A nanobody against a NodB homology domain protein

The surface this nanobody covered was largely helical, a mixture of nonpolar, amide and charged side chains on a NodB homology domain-containing protein from Erysipelotrichales. All the structures here were modeled, so every effect on binding is a prediction and none is a measurement.

The target sequence was: MDNFKPSYETYKKIISDIKETGKYCDYSNAIDKDEFILMRHDIEFSIERAYNLSLVESENGFYSTYFVQITNNFYNAFSLKNMILLKQMIDNGHHIGLHYHLNGQTDFLEVRDGVRDQIRILSEMLGTKIDRFSIHRPIKEVYYHKIQIPGIYNAYAPEFFSYADEITDYTKLDVKYIADSKHHWNYGIPLGKDLTENKKIQILIHPFSWTEEGYDNFNNFKSLLNEKDDELITTLNDEFKRFSEIHNEIKNEQCYFHIDK

The starting binder, and the first running best, was: EVQLVESGGGLVQPGGSLRLSCAASGRGYVVLSMGWFRQAPGQEREFVALIKTSRGKTDYSDSAKGRFTISRDNAKNTVYLQMNSLKPEDTGVYFCAALFVSTKITIYWGQGTQVTVSS

Folding the sequences together gives this model.
């Protein structure tokens, strides 16, 4: 916990160190290499945060993969704003993929078919080929590491993700996994020895955690709620002629409530 | 609410320099680009310079090219216009403009800052 400061300053150090290894590459190149580092982003909660992180990356000559959800309750990937942001990320040299939300599914074939269908939808909406996916909160019953769709990279396929304990010819690849899940470093830190002493690495960085300031977990969720509130208020003001009056009344009532308590 | 705050205008002699600043503030939107327009008395507002948030691509009017430089600080949502080799014909009110996106794409204008180039 002490060494997890998810500021853009820290992130710039991470991508600088990754570049200095000479191992950084994309899913499309990694299979043929004895050594690689992959950077992946699962967009949870906020596409705007993904966009902001992608600007930090491209301004520093670094390009990565952003997996976006299209069936979550936190954002609409197909809103005007989010479509513009995703398309600009592509134009800047980043890859967009699907971050598939299981939504309680446990059937392998149902998930595989869902991934294929949602990749097609995302590709048509963005007007570009989508050739990669990851699974949001994968569960073993789905056999997510075995999902194969022709022409599509699975971020959890054995070539890119080995956790373990399963032994097949294909799972002989020893890929180190490093993630910032739950707002702390897991399985290693993407700096120093963990980058230089491992031949194959996949790094997962959730844009949700990373801001200019670099908040702890509590303040990061507080900042998310403020972000979502601002987005809702702006939308209401655009959609409803009189909402600004109603909003002022709500604010006055909330102020009065706090004074009385 | 969206606000654009310009600063840095003033009186300067021909051949001199000024640096204009424009800070954008507001909640619930993303700034796609920022730029500068100018208006001399009795004339229409004319384009001067533009910078996109994504990739930092710039565009200049013919009269600005080679003399003016636009730059940005994305962390502060601030754009700068460095104006060198100023001429009397550069005199006018300089307006910051920003292209925002929320539910729609909207251009927002600042109040303007006066630039006067005379001996």
């Amino acid at each position: 916990m002490d060494n997890f400061k998810p500021s853009y300053e820290t992130y710039k150090k991470i991508i600088s160190d990754i570049k200095e290894t000479g191992k950084y590459c994309d899913y499309s190149n990694a299979i043929d290499k004895d050594e690689f580092i992959l950077m992946r982003h699962d967009i949870e909660f906020s596409i705007e945060r993904a966009y902001n992180l992608s600007l930090v990356e491209s301004e520093n000559g670094f390009y990565s993969t952003y997996f976006v959800q299209i069936t979550n309750n936190f954002y609409n990937a197909f809103s005007l704003k989010n479509m513009i942001l995703l398309k600009q990320m592509i134009d800047n040299g980043h890859h967009i993929g699907l971050h598939y939300h299981l939504n309680g599914q446990t059937d392998f074939l149902e998930v595989r078919d869902g991934v294929r269908d949602q990749i097609r939808i995302l590709s048509e909406m963005l007007g570009t080929k989508i050739d990669r996916f990851s699974i949001h909160r994968p569960i073993k019953e789905v056999y997510y590491h075995k999902i194969q769709i022709p022409g599509i990279y699975n971020a959890y396929a054995p070539e890119f993700f080995s956790y373990a304990d399963e032994i097949t010819d294909y799972t002989k690849l020893d890929v180190k996994y490093i993630a910032d899940s739950k707002h702390h470093w897991n399985y290693g830190i993407p700096l120093g020895k963990d980058l230089t002493e491992n031949k194959k690495i996949q790094i997962l960085i959730h844009p949700f955690s990373w801001t200019e300031e670099g908040y702890d977990n509590f303040n990061n969720f507080k900042s998310l709620l403020n972000e979502k509130d601002d987005e809702l208020i702006t939308t209401l003001n655009d959609e409803f002629k009189r909402f600004s009056e109603i909003h002022n009344e709500i604010k006055n009532e909330q102020c009065y409530f706090h004074i009385d308590k | 609410e969206v606000q654009l705050v310009e600063s840095g205008g003033g009186l300067v002699q021909p051949g001199g320099s000024l640096r204009l600043s424009c800070a954008a503030s507001g909640r619930g939107y993303v700034v796609l680009s920022m730029g500068w327009f100018r208006q001399a008395p009795g004339q229409e507002r004319e384009f001067v310079a533009l910078i996109k948030t994504s990739r930092g691509k710039t565009d200049y009017s013919d009269s600005a090219k080679g003399r003016f430089t636009i730059s940005r600080d994305n962390a502060k949502n601030t754009v700068y216009l460095q104006m060198n080799s100023l001429k009397p014909e550069d005199t006018g009110v300089y307006f910051c403009a920003a292209l925002f996106v929320s539910t729609k794409i909207t251009i927002y204008w600042g109040q303007g800052t006066q630039v006067t180039v005379s001996s």

Numbering runs sequentially along each chain and follows no antibody scheme. Mutations are always in the binder.

We began with L32K/S102T. In CDR1, L32 rested against the target's I84, and in CDR3, S102 donated a hydrogen bond to the target's D238. The model said this pair greatly weakened the interface, and it gave no reliable bound arrangement. A charge beside isoleucine could be costly, as could threonine's extra methyl, but the two cannot be separated here.

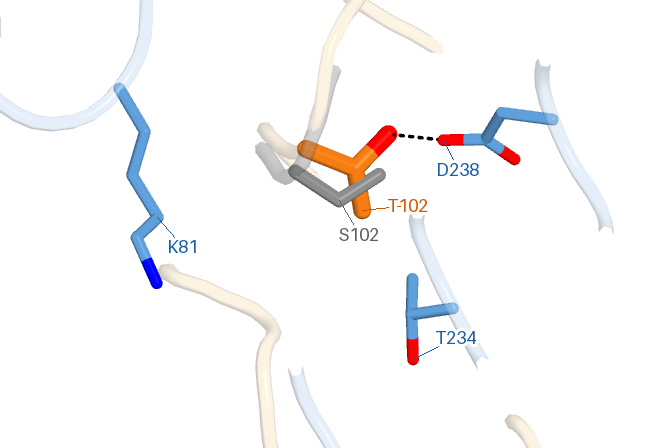
S102T is shown near the target's K81, T234 and D238, with the old side chain gray, the new one orange and target residues blue. Only one of the repeated predictions is pictured each time, with dashes for its possible hydrogen bonds; a bond that most other predictions lack is treated as absent in the text.

Next came V30R, in CDR1, where the valine nestled against the target's E48, Y51 and L85. The predicted verdict was a badly impaired binder, with no dependable placement on the target. Arginine might in principle have paired with E48, but it was probably too long and polar for a spot partly lined by tyrosine and leucine.

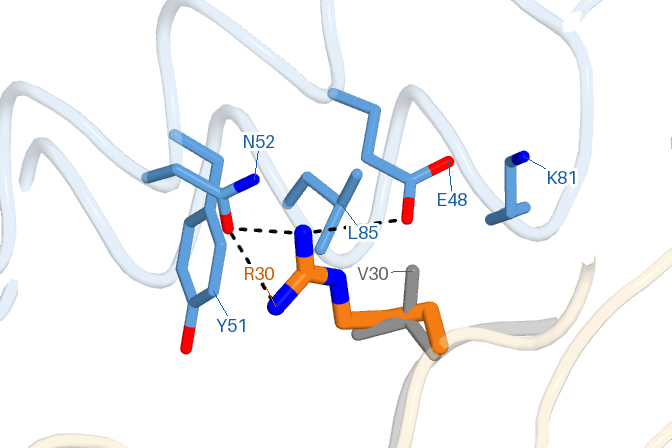
V30R is shown with the target's E48, Y51, N52, K81 and L85.

S102G/I105L changed the serine bonded to D238 and a CDR3 isoleucine lying against the target's I84. Computed binding was essentially unaltered, and the start remained the running best. L105 kept the nonpolar contact with I84, while G102 only grazed the target's K81. Apparently the serine's hydrogen bond was dispensable, at least in this pairing.

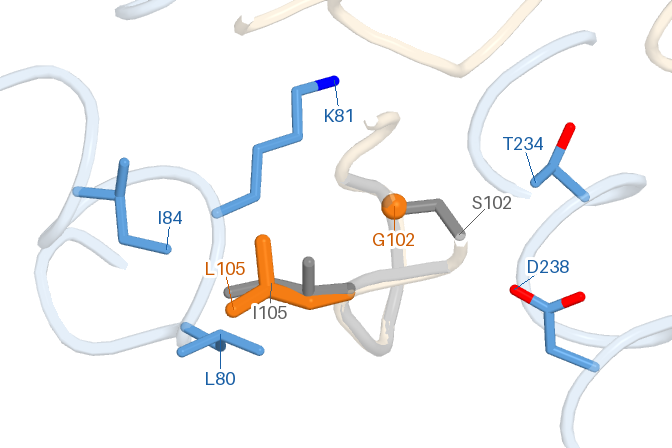
I105L and S102G are shown with the target's L80, K81, I84, T234 and D238.

V30P/S102K replaced the valine touching E48, Y51 and L85 and the serine bonded to D238. When introduced together, these were predicted to impair binding severely, and no convincing complex emerged. Proline could have distorted CDR1, or lysine could have crowded CDR3 despite the nearby acid.

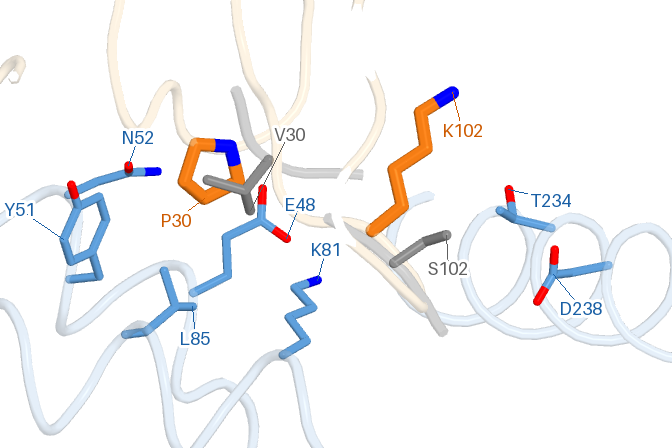
V30P and S102K are shown with the target's E48, Y51, N52, K81, L85, T234 and D238.

S54P took us to CDR2, where the serine sat against the target's Q88 and hydrogen-bonded to its N92. Computationally, this variant bound unfavorably compared with the running best, and its position on the target was uncertain. Proline has neither a hydroxyl nor a backbone NH, so it likely made a poor partner for these amides.

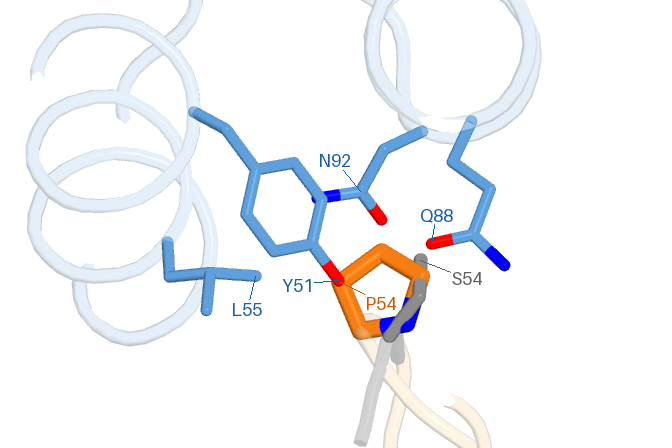
S54P is shown with the target's Y51, L55, Q88 and N92.

Y29M replaced a CDR1 tyrosine that only brushed the target's E48. In this variant, predicted recognition of the target was better, and it became the running best. The methionine lay against the target's T234, perhaps because a flexible chain could settle where a rigid ring could not.

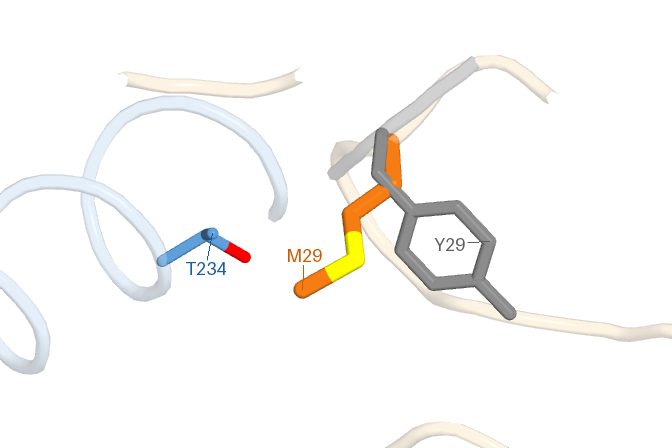
Y29M is shown with the target's T234.

On that background, S102Q lengthened the side chain that bonded to D238. The model said this sharply weakened the interface, leaving no trustworthy binding geometry. Glutamine can donate hydrogen bonds too, and glycine had been tolerated, so bulk was the likelier problem.

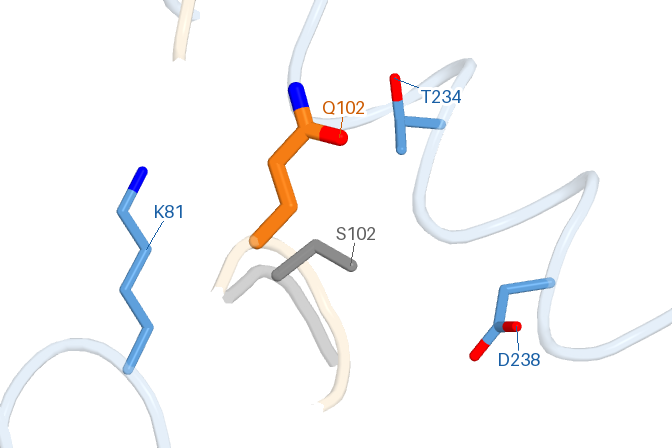
S102Q is shown with the target's K81, T234 and D238.

M29R/L99E changed the methionine on T234 and a CDR3 leucine that had no persistent contact with the target. The computed verdict was an improved binder, and both mutations were carried forward. R29 still leaned on T234, E99 made no lasting contact, and the binder's T53 now met the target's Y51. Arginine may suit the acidic surroundings of T234, but neither mutation was tested alone, and the contacts did not settle the cause.

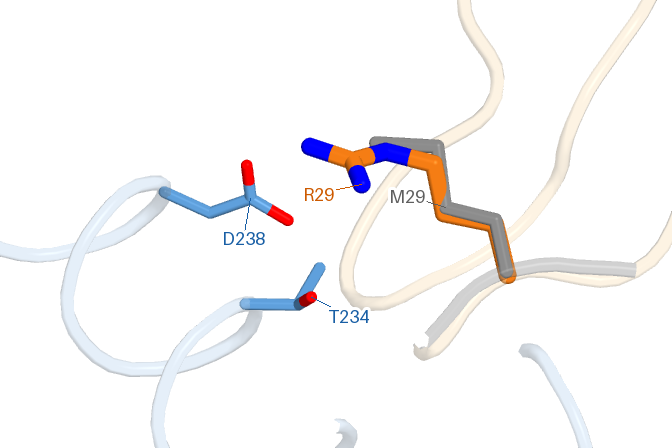
M29R is shown with the target's T234 and D238.

S102D put an acid in place of the serine bonded to D238. The calculation gave much weaker binding. D102 lay against T234, and the binder's K104 formed a salt bridge with D238. However, the binder's R27 lost its backbone hydrogen bond to T234, R29 left that same residue, and T53 left Y51. Extra bulk, compounded by repulsion from D238, probably shifted the loops.

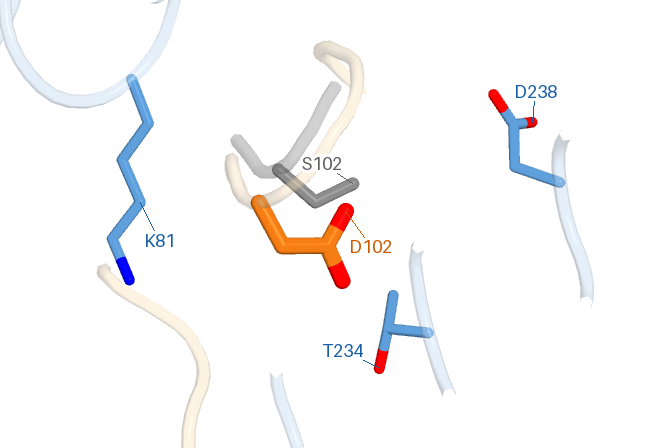
S102D is shown with the target's K81, T234 and D238.

G28S added a side chain to a CDR1 glycine that skimmed the target's K81, D230, E231 and T234. Once introduced, it was predicted to impair binding. Yet the serine pressed against D230 and E231 and hydrogen-bonded to the backbone of E231. Those contacts do not explain the loss, and the loop may have depended on glycine's small size or backbone freedom.

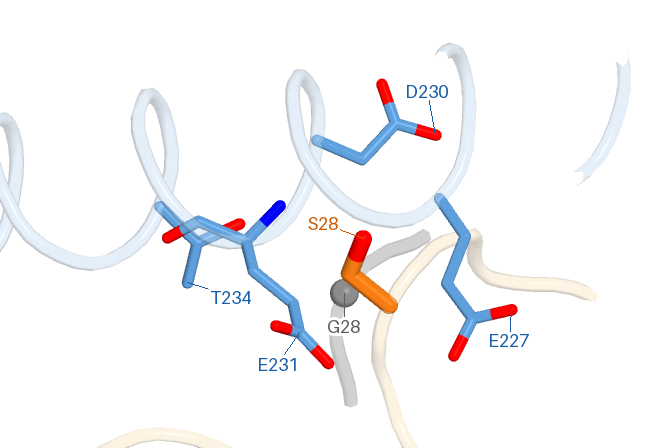
G28S is shown with the target's E227, D230, E231 and T234.

K104Y replaced a CDR3 lysine in only glancing contact with the target's L80 and D238. Computationally, this variant bound favorably compared with the running best and took its place. The tyrosine lay against D238, and the binder's T103 gained a backbone hydrogen bond to that aspartate, although T103 lost the target's T235 and T53 lost Y51. The ring plausibly seated CDR3 more firmly than a mobile lysine had.

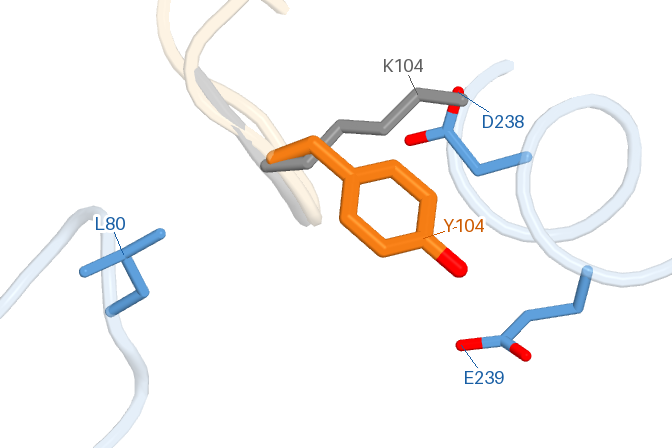
K104Y is shown with the target's L80, D238 and E239.

G28L/V101A changed the same lightly touching glycine along with a CDR3 valine that sat against the target's L80 and K81. Modeled recognition of the target was far poorer. L28 found no stable contact, A101 only grazed K81 and I84, and both R27 and R29 lost their hold on T234. Leucine may have displaced CDR1, and alanine may have left a gap, with the share of each unknown.

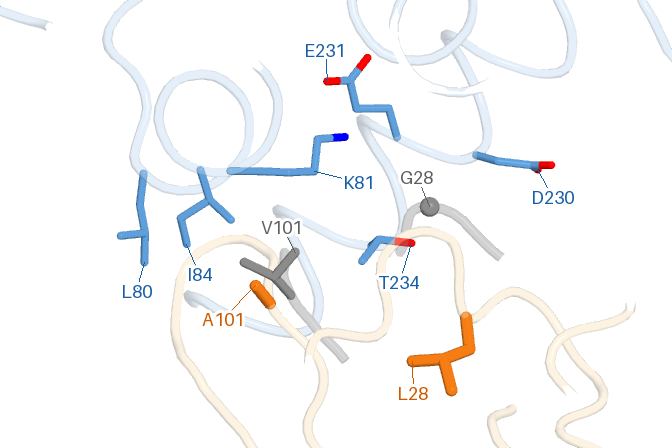
V101A and G28L are shown with the target's L80, K81, I84, D230, E231 and T234.

R27K altered the CDR1 arginine that lay against D230, formed a salt bridge with it and made the backbone hydrogen bond to T234. The model said the interface was about as strong as before, and the running best kept its arginine. Lysine retained the packing and the backbone bond without the salt bridge, suggesting that this ion pair added little.

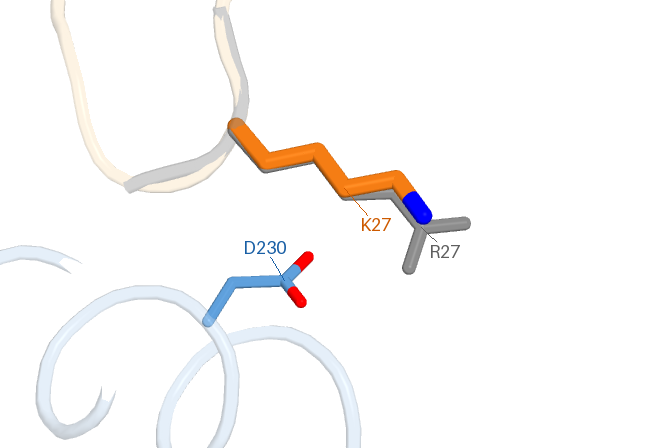
R27K is shown with the target's D230.

R29P replaced the arginine resting on T234. The predicted verdict was a greatly impaired binder. Proline made no sustained contact, and the backbone bond from R27 to T234 disappeared. Since tyrosine, methionine and arginine had all allowed that bond, proline's constrained backbone probably bent the loop away.

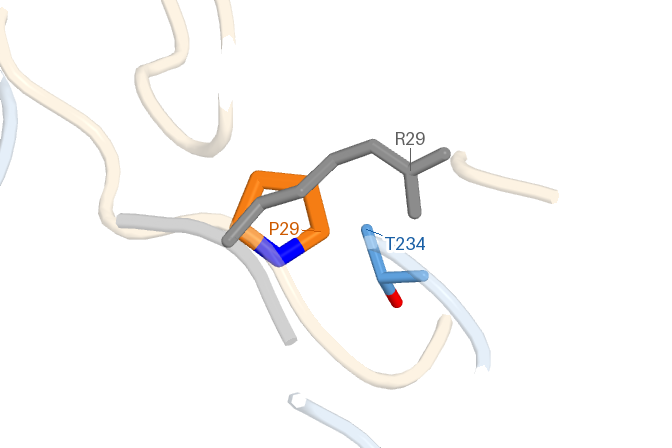
R29P is shown with the target's T234.

R55N shortened a CDR2 arginine that lay against N92 and hydrogen-bonded to the backbone of the target's D91. Computed binding was tighter, and the mutation was kept. The asparagine made only faint contact with N92, so the contacts do not account for the gain.

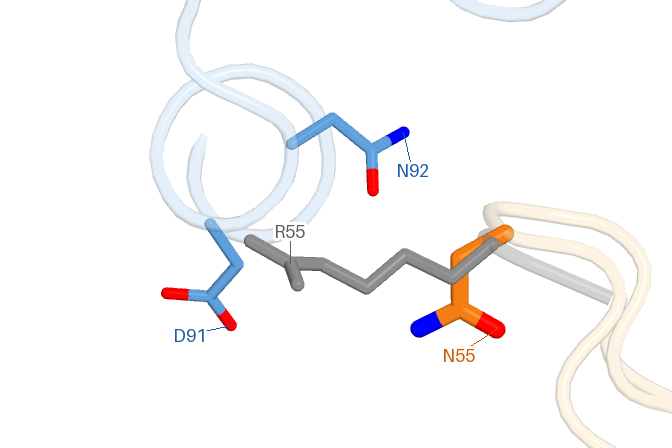
R55N is shown with the target's D91 and N92.

That variant was the best overall. It carried Y29R/R55N/L99E/K104Y and was predicted to bind far better than the start, with a confidently modeled interface.

Its sequence was: EVQLVESGGGLVQPGGSLRLSCAASGRGRVVLSMGWFRQAPGQEREFVALIKTSNGKTDYSDSAKGRFTISRDNAKNTVYLQMNSLKPEDTGVYFCAAEFVSTYITIYWGQGTQVTVSS

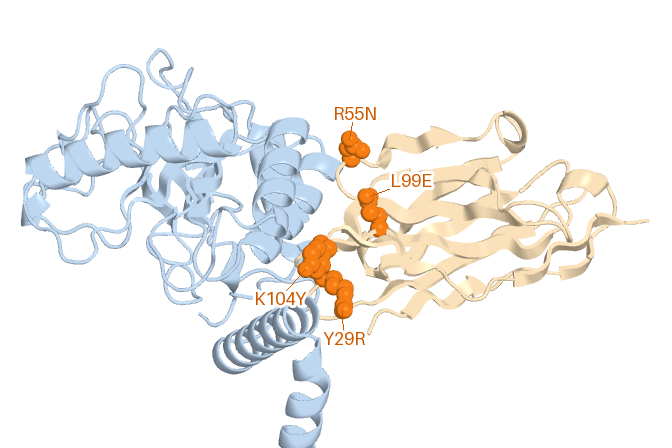
The final complex is shown with the target pale blue, the binder pale orange and side chains that differ from the start as orange spheres.

So what did the predictions favor against this target? They favored compact nonpolar binder side chains on the patch around the target's L80, I84 and L85, supplied by V30, L32, V101 and I105, with only 30 tested by a lone mutation. Along the target's D230 to T234, they favored arginine or lysine at binder position 27, glycine at 28 and a long, flexible side chain at 29, with the backbone bond to T234 intact. At the target's D238, they favored a very small residue at 102, hydrogen bonds from T103 and tyrosine at 104. Near its Q88 and N92, they favored serine at 54 and asparagine over arginine at 55.

They argued against proline at 29 or 54, arginine at 30, a side chain at 28 and anything larger than serine at 102. Throughout, preserving the fit of the loops appeared to matter more than adding a salt bridge or another contact.